The target is a SIMPL domain-containing protein from Bdellovibrionales.

Target sequence: MKKTIAALILTFATCIAHADDRLIIVSGSAEKGLDPNMVIMNVEVWSKATTAKQAQQLAATQYKQVKKTFDDFKIKKEDIQTDNYSLNPEYIYDQKTQQNKMVGFRVVNNVLVTFRNVADAGNFLDALVVEKKGTDSGVNVNNINWDSDQRQRVETAALADAVHSAKAKAEEIAKAAGVKIKNVARISHGASAIRPPMPMNRGFAMKAMAAGDSAPTELSGGQIKVRVEVTAEYEIN

Starting nanobody, numbered sequentially along the chain: QVQLVESGGGLVQPGRSLRLSCAASGYDISHAFVAWYRQAPGKQRELVASILGRRFTQYADSVKGRFTISRDNGKNTVYLQMNSLKPEDTAVYYCNVVLPNYWGQGTQVTVSS

Here is the predicted structure of the unmutated complex.
Amino acid sequence: MKKTIAALILTFATCIAHADDRLIIVSGSAEKGLDPNMVIMNVEVWSKATTAKQAQQLAATQYKQVKKTFDDFKIKKEDIQTDNYSLNPEYIYDQKTQQNKMVGFRVVNNVLVTFRNVADAGNFLDALVVEKKGTDSGVNVNNINWDSDQRQRVETAALADAVHSAKAKAEEIAKAAGVKIKNVARISHGASAIRPPMPMNRGFAMKAMAAGDSAPTELSGGQIKVRVEVTAEYEIN
Amino acid sequence: QVQLVESGGGLVQPGRSLRLSCAASGYDISHAFVAWYRQAPGKQRELVASILGRRFTQYADSVKGRFTISRDNGKNTVYLQMNSLKPEDTAVYYCNVVLPNYWGQGTQVTVSS
């Protein structure tokens, strides 16, 4: 019999008369543009030869020229990072034997370069990648990506604007509904902060370039677009 | 004063060609990052092609194989060769130096029977 009193308490546990749970739920967003002030490049130094030692020597000689170009453009040591270095047998398909035939060795040295004098990037790339014919070594530039060291600061500023946008929406809704905003119940962000800039790399394909080159990362109207969104919940009354 | 002047637009029949020019003054665009954009009526401005330095080019899928971007640094000019033109290529075409962000005033291209 006393357990029926517990069921009565459970019946009131729903607290259907929750006037304090009255909320206006809105989203706010902001977008800021910023100019790129750096470009990140994958510089591939490659060579091939009949022996591994010869291939490595050719690659070292080629990298010495690349390093001279880095020095000429005053690229700091911290802006140069070796990504990987590989030495592998190289094969061609032999139609007569219908088998792969080892013809030598190939070295690939990938270097990640951050270039900060962005207005001069075209000169750097032209000096780095010289048109060549009939050579057993070379330089390719892959993955040209524009960026800014101000990205996080701009993201932080955009969050403030997104919150102001959400508050403005909540105030308009409250006014139209004849209620008053009491306080902020919840603010969350995160979910929209990870969206990449859209969409230019989707619409571009490589035109005849030096072997192994890739298209630059596209800019929206010449700027990096930083977009953020927040969700805010306001108690009313 | 930096000025970009586009030229070479006009009215052409489908399947014909045009060559657009972007001549720069007050700024040396040799080796610069230069792009062509277009904007059709009622649509967003879209990137058509870009060139960085002498040889690093990009193209929109819709123009790949038909359009070619090039430069003549002796004339401080970038070109867009537009072959096999289609009605959907009808737009105002703008030249853009990406860094610093300079724009021309545009040239009209109309492809119609």

All structures and effects on binding described here are computer predictions, not measurements.

## Trial 1: Ser50 and Phe56

The binder's Ser50 goes to Leu and Phe56 to Val, both in CDR2. Ser50 has no consistent partner, while Phe56 rests against the target's Leu125, Val129, Val141 and Ile144.

After these changes, predicted affinity is lower, so the starting design stays. The binder repositions, Leu50 only grazes the target's Trp146, and Val56 keeps just Leu125. Valine is probably too small to cover this hydrophobic patch.

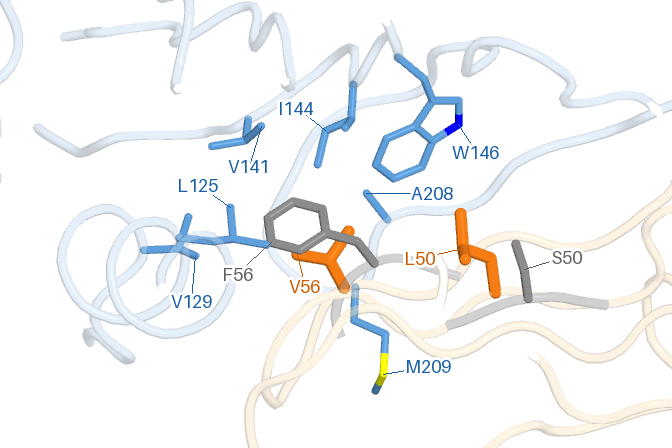
Phe56 to Val and Ser50 to Leu near the target's Leu125, Val129, Val141, Ile144 and Trp146, with old side chains gray, new ones orange and target residues blue. These views use one predicted model apiece and draw its polar contacts as dashes; a bond that most other predictions lack is treated as absent in the text.

## Trial 2: Phe33, Gln58 and Asn101

Phe33 goes to Pro in CDR1, Gln58 to Arg in CDR2, and Asn101 to Arg in CDR3. On the target, Phe33 touches Trp146, Gln58 touches Ala215, and Asn101 brushes Gly221 and Gly222.

Against the starting design, the predicted advantage goes to the variant, and all three changes carry forward. In an adjusted pose, Pro33 still meets Trp146, Arg58 adds the target's Thr217, and Arg101 forms a salt bridge with its Asp35. The binder's Lys64 also pairs with the target's Asp213. The longer reach and new charge pairs may help, though no single change can take the credit.

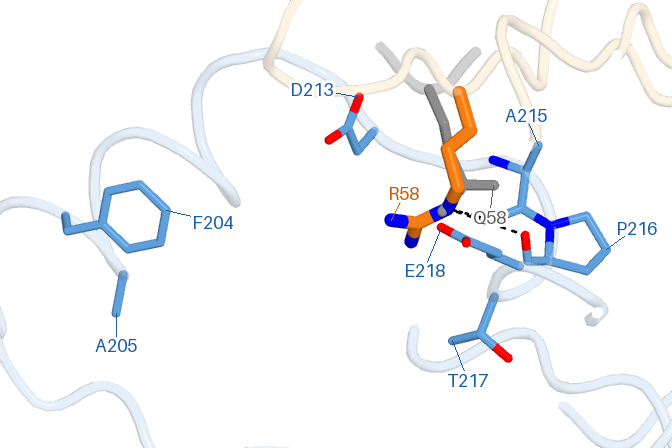
Gln58 to Arg beside the target's Asp213, Ala215, Pro216 and Thr217.

## Trial 3: His31, Arg54 and Arg55

His31 goes to Ser, Arg54 to Phe and Arg55 to Tyr. His31, in CDR1, hydrogen-bonds to the target's Asn123. In CDR2, Arg54 forms a salt bridge with the target's Asp126, and Arg55 bonds to its Val129 backbone.

Here's the deal with this variant: it is predicted to bind far worse, and is dropped. It cannot be placed reliably on the target. Removing several polar links to one helix at once may be too much.

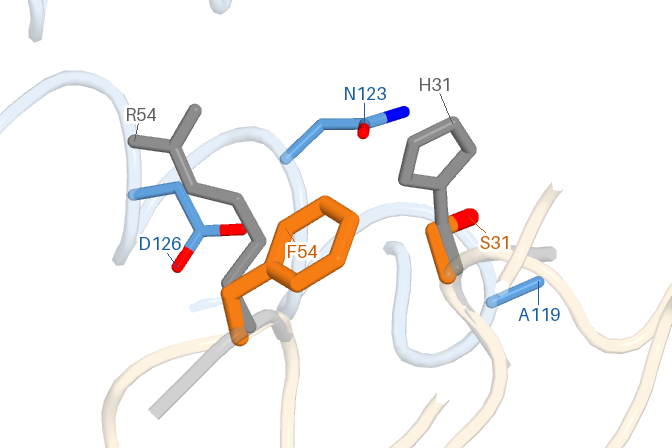
His31 to Ser and Arg54 to Phe near the target's Ala119, Asn123 and Asp126.

## Trial 4: Arg54, Arg58 and Leu99

Arg54 goes to Asn, Arg58 to Ile and Leu99 to Tyr. On the target, Arg54 pairs with Asp126, Arg58 lies along Ala215 and Thr217, and Leu99, in CDR3, touches Val118.

With these changes, modelled binding is impaired, and none is kept. Asn54 still hydrogen-bonds to Asp126, and Tyr99 adds the target's Asp35, Pro36 and Asn37. But Ile58 only skims the target's Pro216, and the binder's Tyr37 and Lys64 lose their bonds to the same loop. A looser hold there plausibly outweighs the gains.

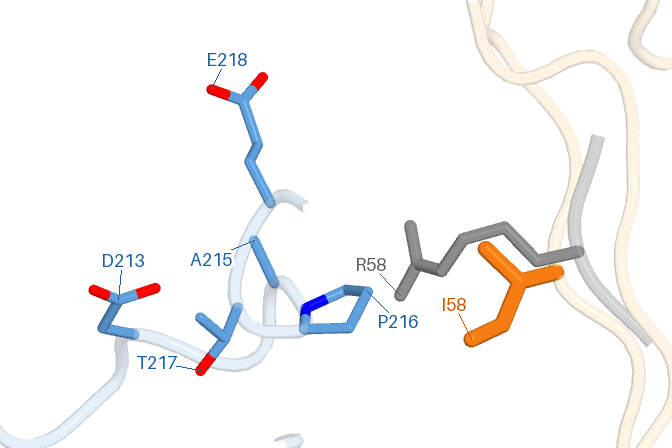
Arg58 to Ile beside the target's Ala215, Pro216 and Thr217.

## Trial 5: Ser50 and Gly53

Ser50 goes to Gly and Gly53 to Glu. Both CDR2 residues make only glancing contact, Ser50 with the target's Ala215 and Gly53 with its Gly122 and Asp126.

Carrying these changes, the binder is expected to attach far less firmly, so they are discarded. No dependable pose emerges. Position 53 may have little room beside the helix, and glutamate would also bring negative charge close to Asp126.

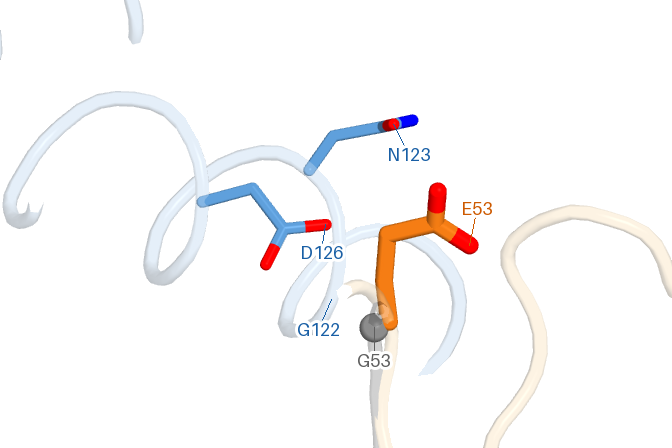
Gly53 to Glu, laid onto the earlier design's pose, near the target's Gly122, Asn123 and Asp126.

## Trial 6: Ala32, Arg55 and Arg101

Ala32 goes to Lys, Arg55 to Phe and Arg101 to Asn. On the target, Ala32 grazes Ala119, Arg55 touches Val129 and bonds to its backbone, and Arg101 meets Asp35 and Gln223.

Computationally, this variant compares favorably with the best design so far and replaces it. The binder resettles, with Lys32 still marginal. Phe55 lies against the target's Asp126 and bonds to it through the backbone, while Asn101 bonds to the target's Gly221 backbone. The binder's Leu99 regains Pro36 and Trp146 on the target. A better overall fit seems to outweigh losing the Asp35 salt bridge.

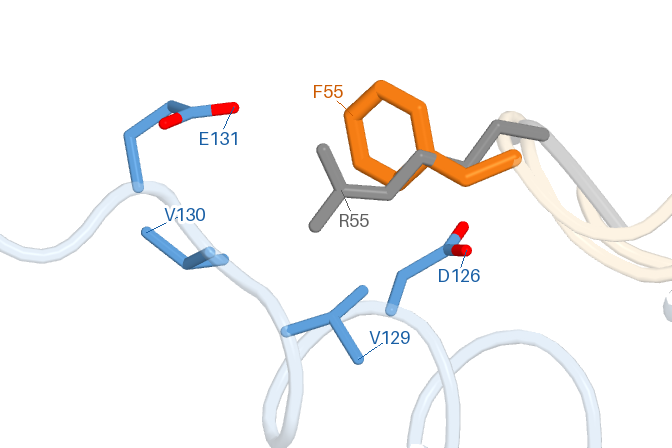
Arg55 to Phe near the target's Asp126 and Val129.

## Trial 7: Leu52, Phe55 and Thr57

Leu52 goes to His, Phe55 to Trp and Thr57 to Val, all in CDR2. Leu52 touches the target's Gly122, Leu125 and Pro216, and Phe55 its Asp126. Thr57 pairs backbone to backbone with the target's Asp213, Ser214 and Ala215.

After these changes, computed affinity is much lower, and the variant is set aside. With no trustworthy pose, the cause is uncertain. Histidine may be too polar for leucine's greasy spot, and tryptophan adds bulk beside the helix.

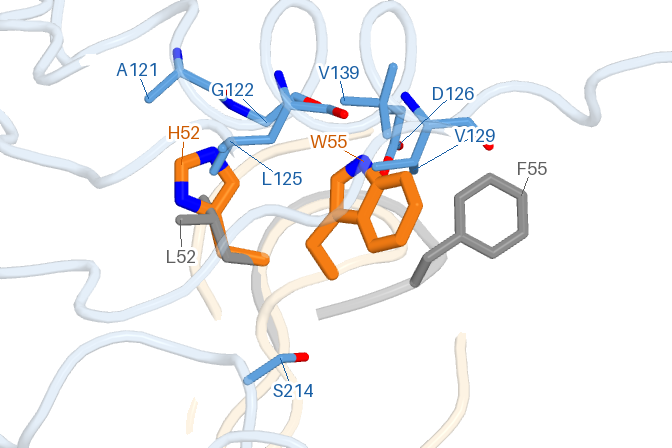
Leu52 to His and Phe55 to Trp, laid onto the earlier design's pose, near the target's Gly122, Leu125 and Asp126.

## Trial 8: Phe56, Arg58 and Tyr59

Phe56 goes to Tyr, Arg58 to Tyr and Tyr59 to Phe. Phe56 covers the target's hydrophobic patch and Ser214. Arg58 bonds to the target's backbone at Gly212, Ala215 and Pro216, and Tyr59 engages its Gly212 and Asp213.

In predicted binding, the best design so far wins by a wide margin and stays. The binder moves, and although Tyr56 still covers the patch, Tyr58 keeps only Pro216 and Phe59 loses steady contact. The likely cost is the lost hydrogen bonding along the target's loop.

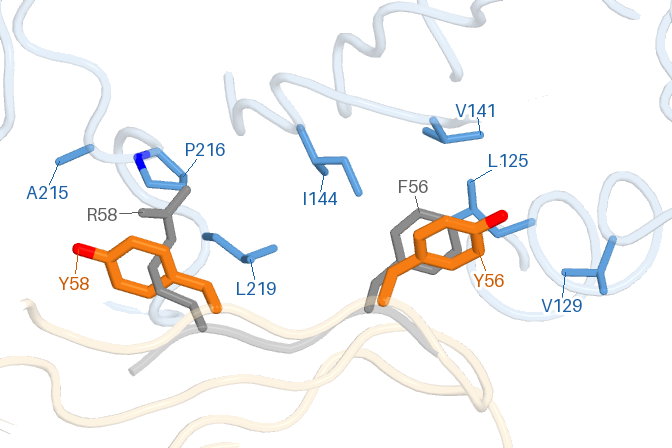
Phe56 to Tyr and Arg58 to Tyr near the target's Leu125, Val141, Ile144 and Pro216.

## Trial 9: Pro33, Arg54 and Tyr59

Pro33 goes to Glu, Arg54 to Leu and Tyr59 to Asp. On the target, Pro33 rests on Trp146, Arg54's backbone bonds to Asp126, and Tyr59 meets Gly212 and Asp213.

The upshot is weaker predicted binding, so nothing carries forward. In an altered pose, Glu33 hydrogen-bonds to Trp146 and Leu54 keeps the backbone bond. Asp59 falls out of contact, however, and the binder's Leu52, Phe56 and Thr57 also give up some hold on the target's loop. Repulsion between Asp59 and the target's Asp213 may contribute.

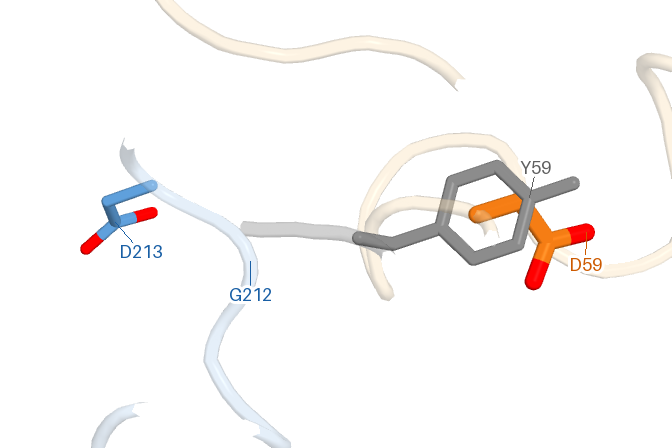
Tyr59 to Asp beside the target's Gly212 and Asp213.

## Trial 10: Pro100 and Asn101

Pro100 goes to Lys and Asn101 to Asp, both in CDR3. Pro100 has no regular partner, while Asn101 bonds to the target's Gly221 backbone and touches its Gly222.

With this pair, modelled binding is improved, making the variant the best design so far. Lys100 has no steady contact either, and Asp101 simply rests against Gly221. The binder's Leu52 gains the target's Trp146, while Leu99 loses the target's Pro36. These contacts do not clearly explain the gain.

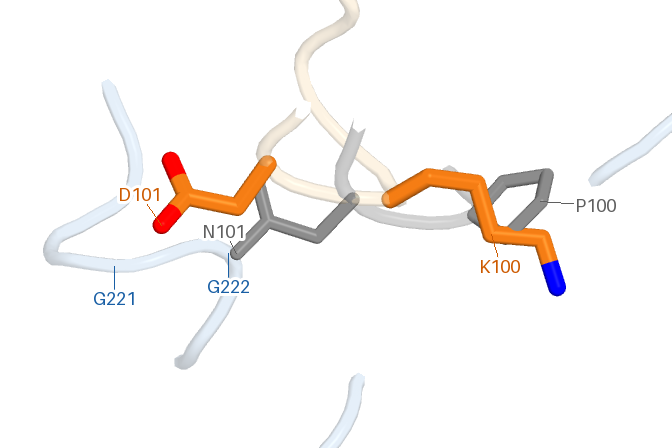
Asn101 to Asp and Pro100 to Lys near the target's Gly221 and Gly222.

## Trial 11: Gly53, Tyr59 and Leu99

Gly53 goes to Val, Tyr59 to Ser and Leu99 to Met. On the target, Gly53 skims Gly122 and Asp126, Tyr59's backbone bonds to Asp213, and Leu99 touches Val118 and Trp146.

Carrying these changes, the binder is predicted to hold far less firmly, and they are dropped. Its position on the target is unresolved. As with glutamate earlier, a side chain at position 53 may crowd the helix, though the other changes could share the blame.

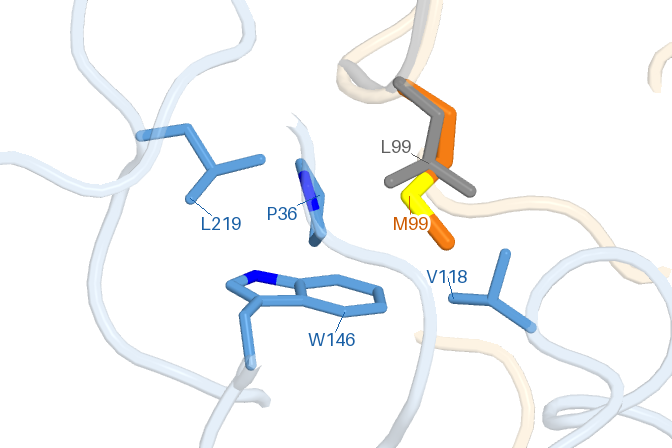
Leu99 to Met, laid onto the earlier design's pose, near the target's Pro36, Val118 and Trp146.

## Trial 12: Leu52, Phe56 and Thr57

Leu52 goes to Val, Phe56 to Gly and Thr57 to Ser. Leu52 touches the target's Gly122, Leu125, Trp146 and Pro216, Phe56 covers the hydrophobic patch, and Thr57 bonds along the target's Gly212 to Ala215.

Computationally, the variant compares very unfavorably with the best design so far, which stands. No convincing complex forms. All three side chains shrink, probably stripping much of the nonpolar surface from the center of the interface.

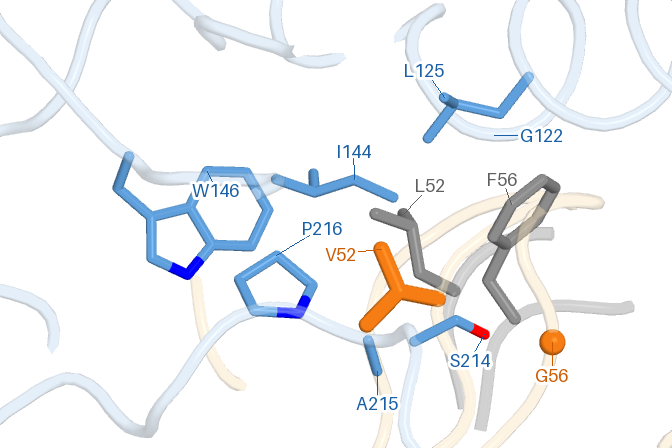
Leu52 to Val and Phe56 to Gly, laid onto the earlier design's pose, near the target's Leu125, Ile144, Trp146 and Pro216.

## Trial 13: Leu52 and Asp101

Leu52 goes to Tyr and Asp101 to Ala. Leu52 spans the target's Gly122, Leu125, Trp146 and Pro216, and Asp101 touches its Gly221.

After these changes, expected affinity is lower, and neither is kept. Tyr52 gains the target's Ile144 but loses Gly122 and Pro216, while Ala101 makes only faint contact. The binder shifts, and its His31 leaves the target's Gly122 and Asn123. The larger ring may be nudging it off that part of the helix.

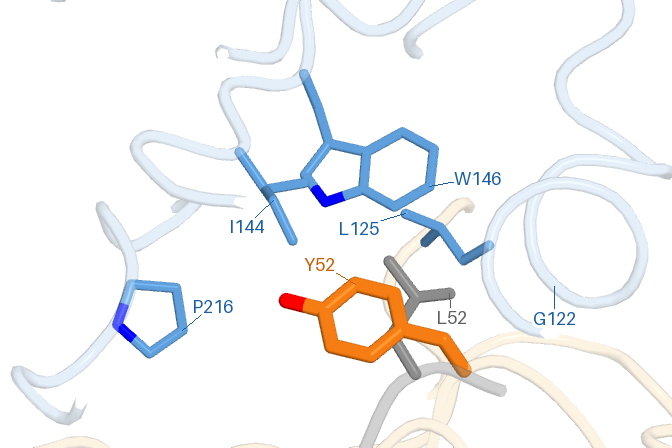
Leu52 to Tyr among the target's Gly122, Leu125, Ile144, Trp146 and Pro216.

## Trial 14: Phe55 and Phe56

Phe55 goes to Arg and Phe56 to Tyr. Phe55 lies against the target's Asp126 and Val129, and Phe56 against its Leu125, Val129, Val141, Ile144 and Ser214.

On predicted binding, the advantage stays with the best design so far. Arg55 bonds to the Val129 backbone but loses Asp126, and Tyr56 keeps only Leu125 and Ile144. The binder's framework residues Tyr37 and Leu47 also release the target's Glu218. Tyrosine covered the patch in trial 8, so the poorer fit may reflect the combination more than its hydroxyl alone.

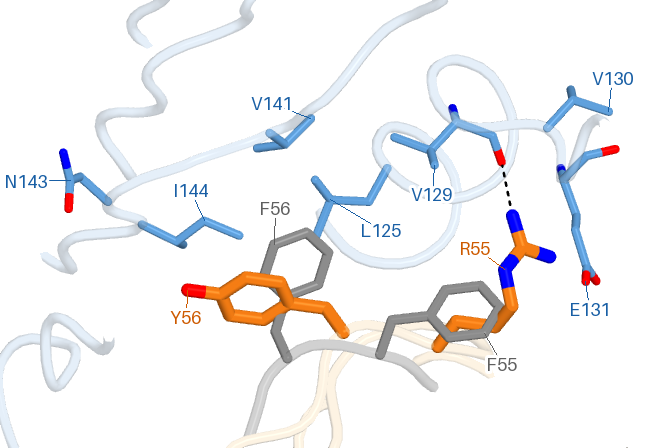
Phe56 to Tyr and Phe55 to Arg near the target's Leu125, Val129, Val141 and Ile144.

## Trial 15: Pro33, Phe55 and Phe56

Pro33 goes to Glu, Phe55 to Gly and Phe56 to Tyr. On the target, Pro33 meets Trp146, Phe55 meets Asp126 and Val129, and Phe56 covers the hydrophobic patch.

The short version is that this variant is predicted to bind much worse, and it is discarded. It finds no reliable placement. Glycine removes a ring and may loosen CDR2, while both other substitutions have already appeared in weaker-ranked variants.

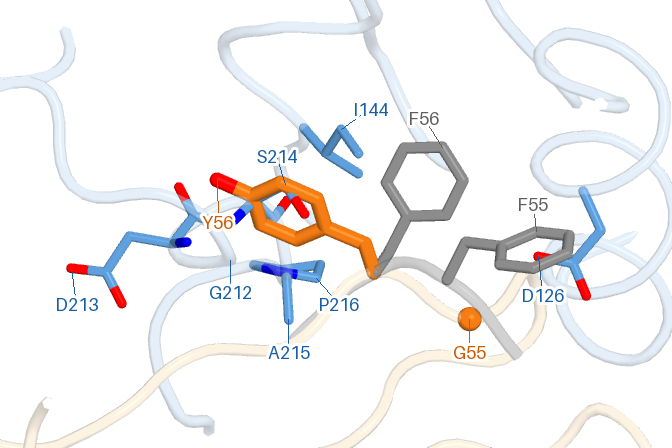
Phe56 to Tyr and Phe55 to Gly, laid onto the earlier design's pose, near the target's Asp126, Ile144 and Ser214.

## Trial 16: Phe55, Thr57 and Asp101

Phe55 goes to Val, Thr57 to Arg and Asp101 to Asn. On the target, Phe55 touches Asp126 and Val129, Thr57 bonds along Gly212 to Ala215, and Asp101 touches Gly221.

Under these changes, computed binding is severely impaired, and none is kept. In a shifted pose, Val55 retains Asp126 but not Val129, Asn101 moves to the target's Gly222, and the binder's His31 loses its helix contacts. Arg57 has no lasting partner, and the loss of backbone pairing there is probably a major cost.

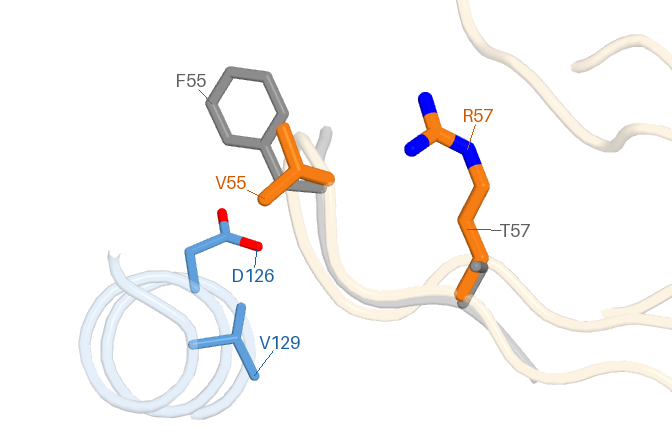
Phe55 to Val and Thr57 to Arg, with the old binder laid onto the new pose, near the target's Asp126 and Val129.

## What this target wants

The best design overall comes from trial 10. It carries Ala32 to Lys, Phe33 to Pro, Arg55 to Phe, Gln58 to Arg, Pro100 to Lys and Asn101 to Asp. It is predicted to bind far better than the starting nanobody, with a confidently modelled interface.

Final sequence: QVQLVESGGGLVQPGRSLRLSCAASGYDISHKPVAWYRQAPGKQRELVASILGRFFTRYADSVKGRFTISRDNGKNTVYLQMNSLKPEDTAVYYCNVVLKDYWGQGTQVTVSS

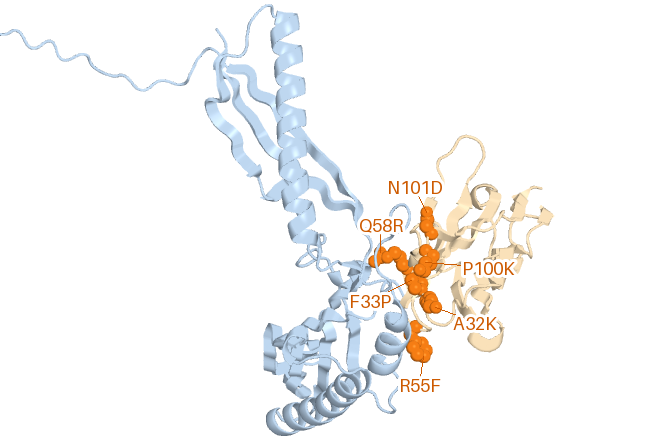
The whole final complex, with the target pale blue, the binder pale orange and side chains that differ from the start shown as orange spheres.

Every trial combines changes, so preferences at single positions are inferences. The predictions favor a nonpolar center built on CDR2: Phe56 over the target's Leu125, Val129, Val141 and Ile144, and the medium-sized Leu52 between its helix, Trp146 and Pro216. The binder's Pro33 and Leu99 add nonpolar cover on Trp146. Along the helix, they favor His31 bonding to the target's Asn123, Phe55 against its Val129, and the backbone of positions 54 and 55 bonding to its Asp126.

They also favor a polar grip on the target's loop from Gly212 to Glu218. Thr57 pairs with its backbone, the long Arg58 side chain adds hydrogen bonds, and Tyr59 and Lys64 hold the target's Asp213. The framework's Tyr37 and Leu47 meet its Glu218.

The predictions argue against shrinking Phe56 or swapping it for tyrosine, replacing Leu52, adding a side chain at Gly53, and disturbing the binder's Thr57, Arg58 and Tyr59. New contacts elsewhere tend not to help when the hold on the target's loop or helix slips.